Client: The target is a non-heme iron oxygenase ferredoxin subunit from Pseudomonadota.

Target sequence: MSAWTDIGAAADLADSARLLAEIDGYYLQCVQVGGDLYAFEDRCTHDDAPLDDAEIEGREIICPRHGSRFCLRTGAALTPPAYEPLRIFEVRQHGDRIEVRAP

Starting nanobody, numbered sequentially along the chain: EVQVVESGGGLVQPGGSLRLSCAASGFTFNEFISRMAWYRQAPGNQHERVAVIFIGGSTDYRDSVKGRFTISRDNAKNTGYLQMNSLKSEDTAVYYCATLVLSEGRNRRSKKYWGQGTQVTVSS

Predicted starting complex, target first:
């Protein structure tokens, strides 16, 4: 298992802000929704569009380019044109820090 | 606090042109604009992204506006523009500027800020 990497303060997720990081060559984002943390590769699997400005509805993130929806918990592609899931990272709050690791 | 203000909307005939402006201000020393995007919302519809320009100058457009709309930005002024040519009645909407701001400090934090919108009406 990879080591945990500190990517920022938990307070920095307030007001729908997101943390961005690069780990093991992957660009990822971390978000907090309803008190739950999610970390995932910042790339739509249909066309490689970045997702850091994508809208979140419930626990789904919506690629702004062609509207593919992904489950934040599992990465599953829920609607076309994407068919491949997002890469999901393990995420935790450790003290007042947010830490992630590759699966 | 970051603020975003749109301007340049108005009433125009089909085939006409308008130029929208998006002025952003209120940045702290470690914040910068990663990208600017224009969204639009017509009554009864969900909003849709029309165009985006990244800090490096690359752009992307919704298919329905390609060839007619051009997004640009002036990084020194923290201002973006949407040149809208060959306007059609279906372009009638409130246009919103969205600005994705990155904070570099100890950590990379991003937040999107919206303006209040500017009305564009295309009618005979």

Consultant: All the structures and outcomes here are computed predictions, with no experiment behind them.

Client: The first mutant is D60E, in the binder's CDR2. D60 rests against the target's R65 and forms a salt bridge with it. What happens?

Consultant: It ranks better, so D60E enters the baseline. E60 keeps the salt bridge, binder H47 now meets target E55, and binder R49 comes near the like-charged R65. Glutamate's extra reach may let the charges pair more comfortably.

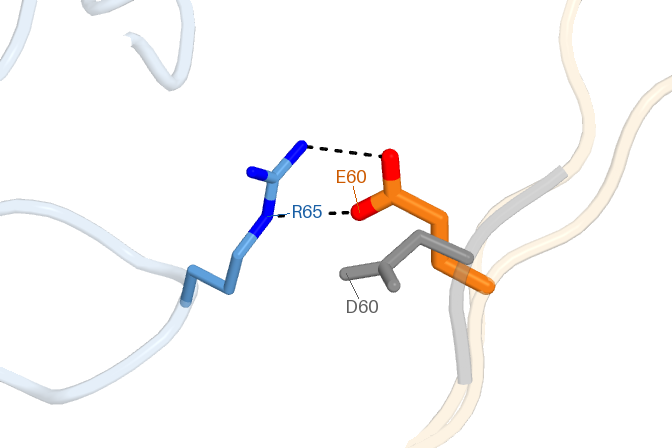
D60E beside target R65, with the old side chain gray, the new one orange and the target's residues blue. Each close-up shows one of several predicted models, with close polar atoms joined by dashes; the text goes by what most predictions agree on, which may be fewer bonds.

Client: What about R108F in CDR3? R108 lies against target L20, and their backbones share a hydrogen bond.

Consultant: The ranking is about level, and R108 stays. F108 makes both contacts too, which suggests they don't need arginine's charge.

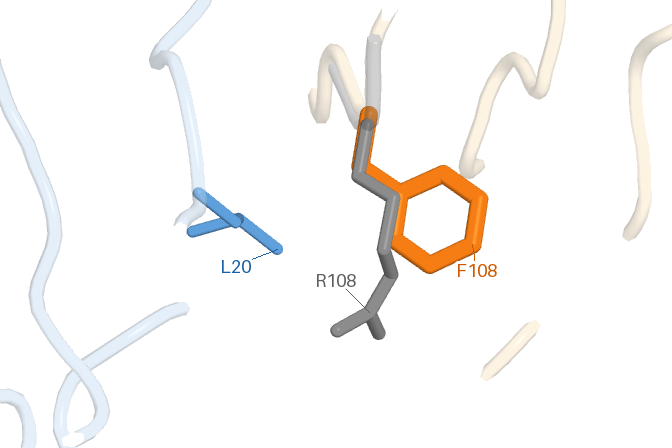
R108F next to target L20.

Client: Next is R109S+S110A. R109 touches target D12 and A17 and hydrogen-bonds to D12's backbone. S110 pairs backbones with target R18 and touches L20.

Consultant: This ranks far worse. No reliable placement emerges for the binder, so there are no contacts to explain it. Losing the long side chain at 109 may matter, but the swaps aren't separated.

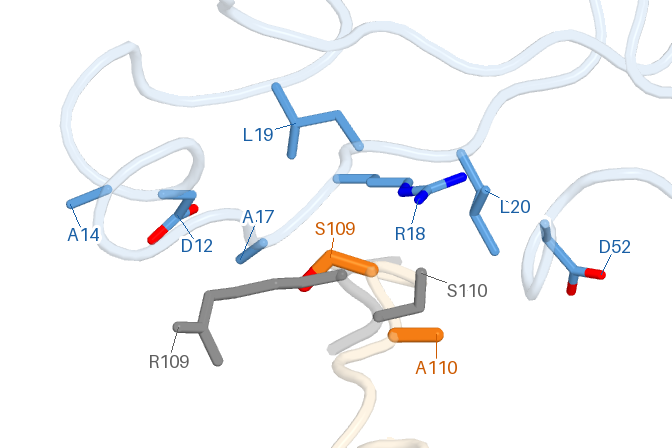
R109S+S110A overlaid on the earlier pose, near target D12, A17, R18 and L20.

Client: And E60F+R108W? E60 bridges to target R65, while R108 sits along target L20.

Consultant: It also ranks far worse, leaving the binder's position uncertain. Phenylalanine cannot form a salt bridge, a plausible cost, though tryptophan's bulk could contribute.

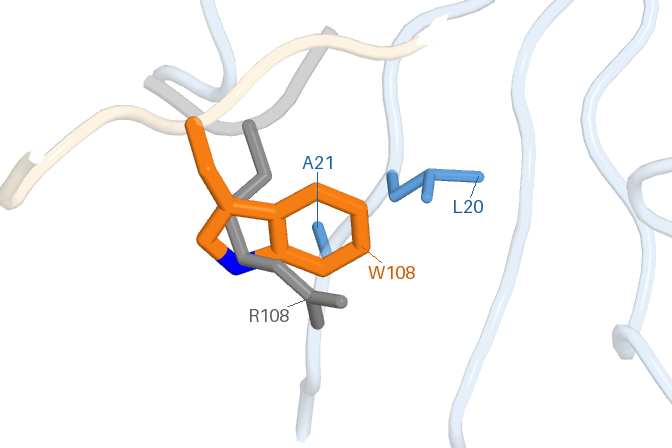
R108W from this pair, overlaid on the earlier pose beside target L20 and A21.

Client: In CDR1, R35 forms salt bridges with target D52 and D53. How does R35N fare?

Consultant: Worse than the baseline. The binder docks differently, with N35 hydrogen-bonding to the backbone of target D48. A short, neutral amide probably cannot hold the acidic pair as arginine does.

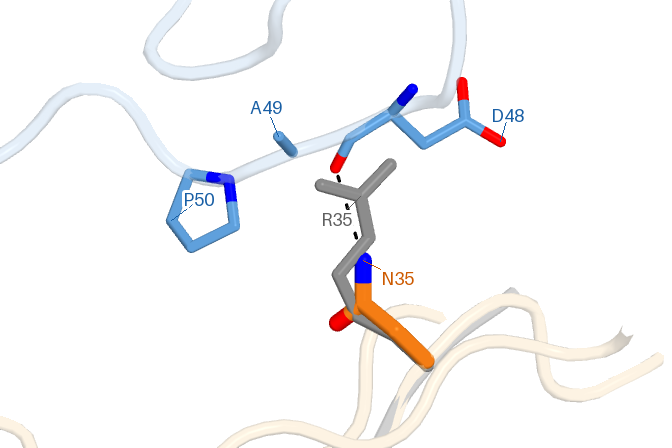
R35N near target D48, A49 and P50, with the old binder overlaid on the new pose.

Client: What does S110W do, where serine pairs with target R18's backbone and touches L20?

Consultant: That mutant ranks far worse and yields no dependable complex. With the backbones so close, there is likely too little room for tryptophan.

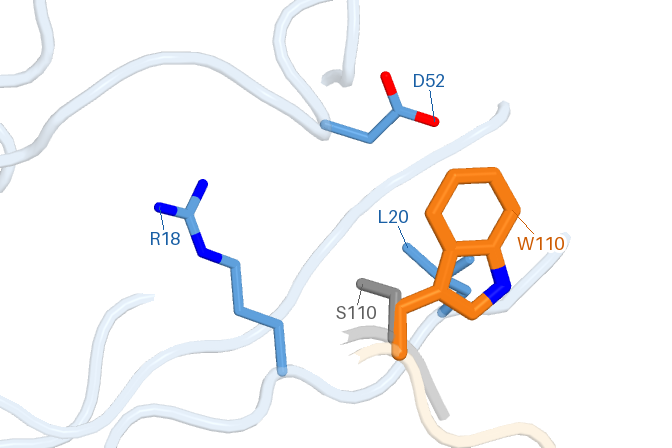
S110W among target R18, L20 and D52.

Client: How about R109Y, replacing the arginine that touches target D12 and A17 and bonds to D12's backbone?

Consultant: It makes little difference, so R109 remains. Y109 still lies against both residues, without the hydrogen bond. Elsewhere, binder N107 leaves target G8, and binder R49 is no longer near target R65. Covering this surface may matter more than that bond.

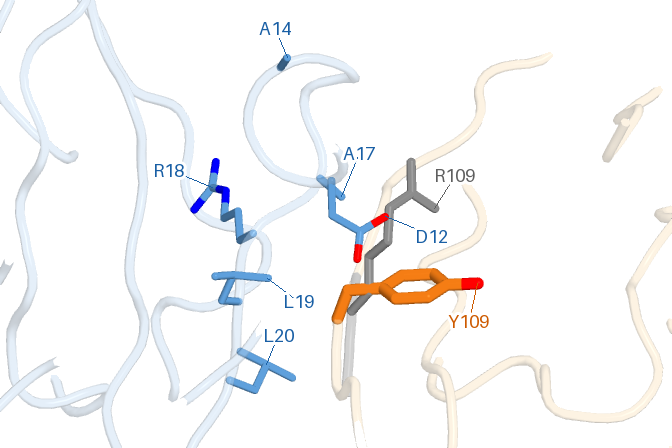
R109Y with target D12, A17 and their neighbours.

Client: Then S103R+S110A, both in CDR3. S103 has no consistent contact with the target, and S110 adjoins target R18 and L20.

Consultant: The pair ranks far better, and both swaps join the baseline. R103 forms a salt bridge with target D12, while A110 preserves serine's contacts, since a backbone bond needs no hydroxyl. The added charge pair is a plausible reason, but neither swap appears alone to settle the credit.

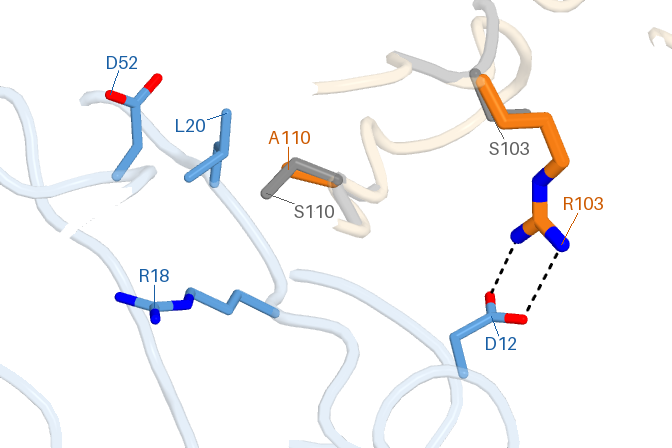
S103R+S110A with target D12, R18, L20 and D52.

Client: What does R35N do on this baseline, where R35 still bridges to target D52 and D53?

Consultant: Here it ranks far worse. N35 manages a hydrogen bond to D53, but the salt bridges are gone. Apparently a neutral polar contact is a poor substitute at this acidic patch.

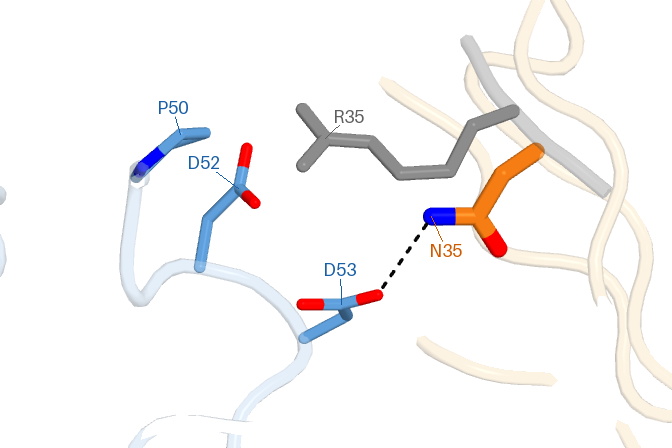
R35N beside target P50, D52 and D53.

Client: And E60Q, at the glutamate paired with target R65?

Consultant: The result is far worse. Q60 touches R65 without a salt bridge, and binder R49 is no longer close to R65. Glutamine is nearly glutamate's size, which points to the negative charge as the useful feature.

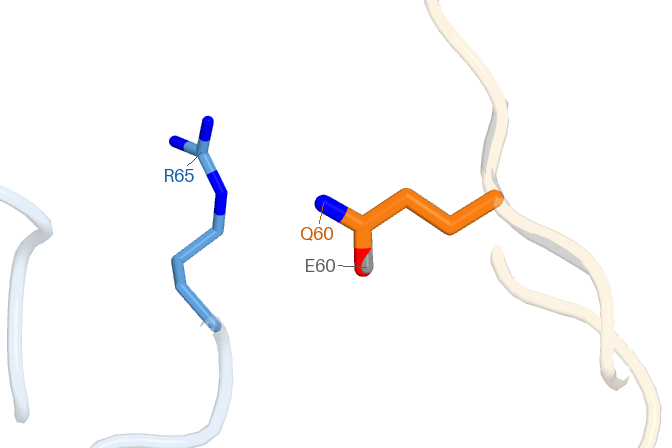
E60Q beside target R65, with the old binder overlaid on the new pose.

Client: R109 now simply rests against target D12 and A17. What about R109K?

Consultant: It ranks worse. K109 keeps both contacts and even adds a salt bridge to D12, so the local contacts don't explain the drop. Binder R106 does come near target R97, and their repulsion might contribute.

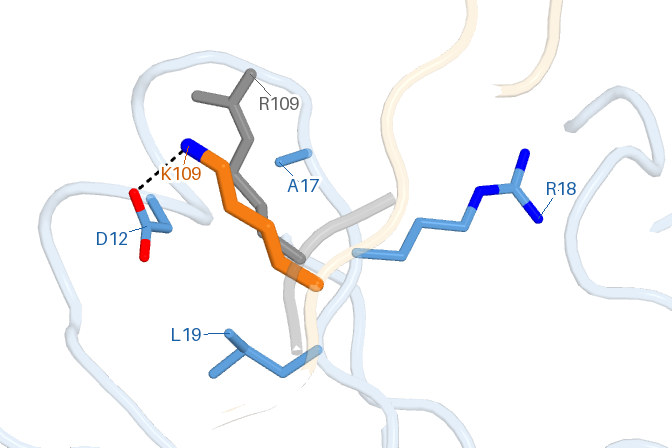
R109K with target D12, A17, R18 and L19.

Client: Take R35Q+K111N. R35 pairs with target D52 and D53, and K111 in CDR3 lies against target D15 and A17.

Consultant: This mutant ranks far worse, with no trustworthy arrangement of the complex. Each swap removes a positive charge near target acids, so either or both could be responsible.

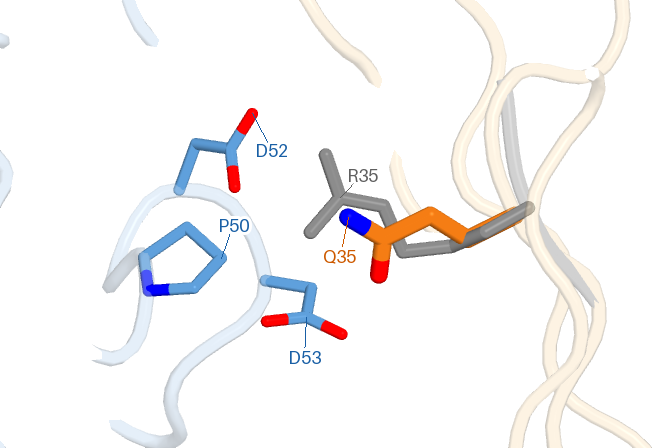
R35Q from this pair, overlaid on the earlier pose near target P50, D52 and D53.

Client: What of R35K+R108F? R35 holds those same aspartates, and R108 shares a backbone hydrogen bond with target L20.

Consultant: Again the ranking is far worse. The binder shifts, neither new residue keeps a consistent contact, and binder R49 loses its salt bridge to target D53. R108F alone is tolerated on an earlier baseline, so suspicion falls on lysine, which lacks arginine's broad, forked tip for engaging neighbouring acids.

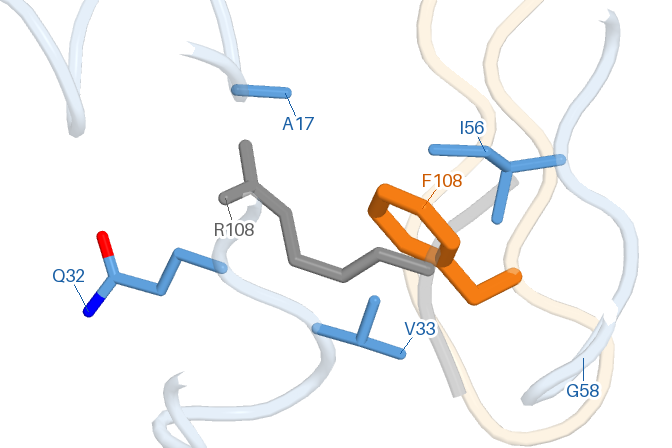
R108F from this pair near target A17, Q32, V33, I56 and G58, with the old binder overlaid on the new pose.

Client: Next is N107Y in CDR3. N107 touches target I7 and G8, and hydrogen-bonds to I7's backbone and to target R97.

Consultant: It ranks better and is carried forward. Y107 gives up those hydrogen bonds and lies across target D6, I7 and G8. The ring's broader coverage of this strand probably outweighs the loss.

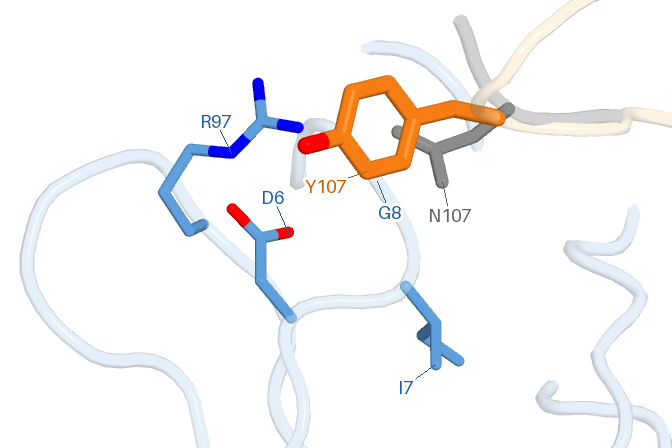
N107Y with target D6, I7, G8 and R97.

Client: And E60D+K112Y? E60 bridges to target R65. K112, in CDR3, bridges to target E55, touches D53 and hydrogen-bonds to its backbone.

Consultant: Together they rank far worse. D60 has no lasting contact, Y112 merely touches D53, and binder R49 is no longer near R65. Losing salt bridges at both positions is the likely cause. Aspartate already trails glutamate at 60, so tyrosine's share is unclear.

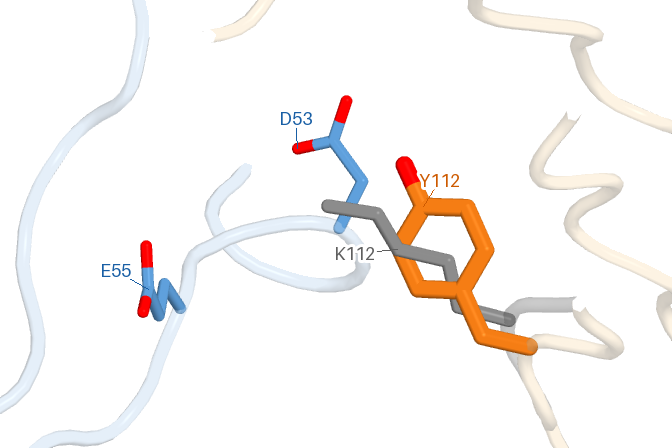
K112Y from this pair, beside target D53 and E55.

Client: How does A110V compare? A110 pairs backbones with target R18 and touches L20.

Consultant: It ranks about the same, and the baseline keeps alanine. V110 retains those contacts and also leans on R18. The site seems to accept a small branched side chain without rewarding it.

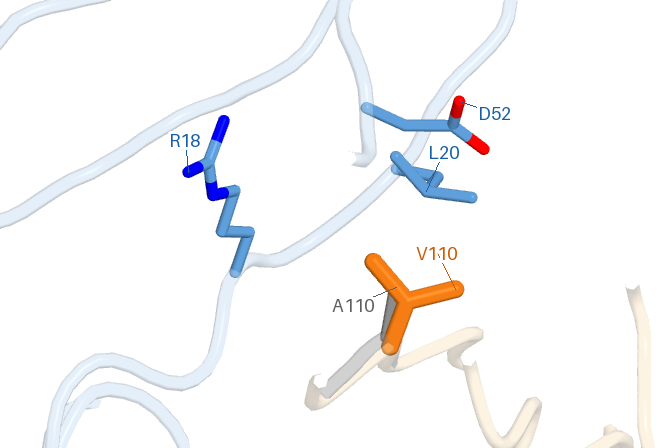
A110V among target R18, L20 and D52.

Client: Which design comes out best overall?

Consultant: The one carrying D60E+S103R+N107Y+S110A. It ranks far better than the start, and its interface is predicted with confidence.

Final sequence: EVQVVESGGGLVQPGGSLRLSCAASGFTFNEFISRMAWYRQAPGNQHERVAVIFIGGSTEYRDSVKGRFTISRDNAKNTGYLQMNSLKSEDTAVYYCATLVLREGRYRRAKKYWGQGTQVTVSS

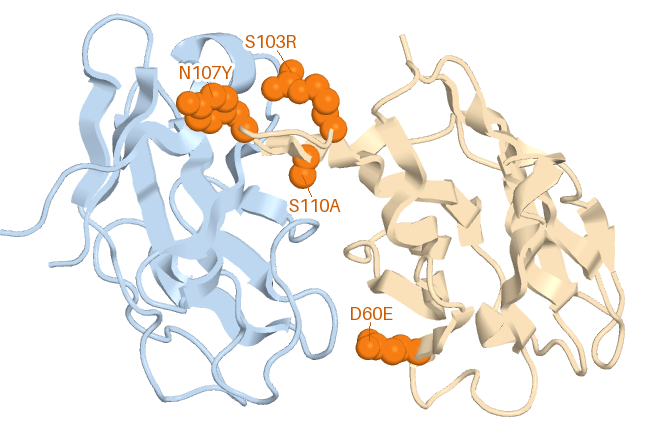
The whole final complex, with the target pale blue, the binder pale orange and the side chains that differ from the start as orange spheres.

Client: So what does this target want from a binder?

Consultant: The predictions favor matched charges with suitable reach and shape. Binder position 35 wants arginine against target D52 and D53, supported by framework R49. Position 60 wants glutamate opposite target R65. Binder R103 and K112 pair with target D12 and E55 respectively, though their individual worth isn't isolated.

In CDR3, the favored designs pair the backbones of 108 and 110 with the target strand at L20 and R18. Position 110 suits a small residue such as alanine or valine, and 107 prefers tyrosine to asparagine over target D6 to G8. Phenylalanine at 108 or tyrosine at 109 is tolerated in place of arginine, without gain.

The predictions argue against neutralizing 35 or 60, shortening 60, or putting something as bulky as tryptophan at 110. They also discourage treating lysine as interchangeable with arginine, at 109 and probably at 35.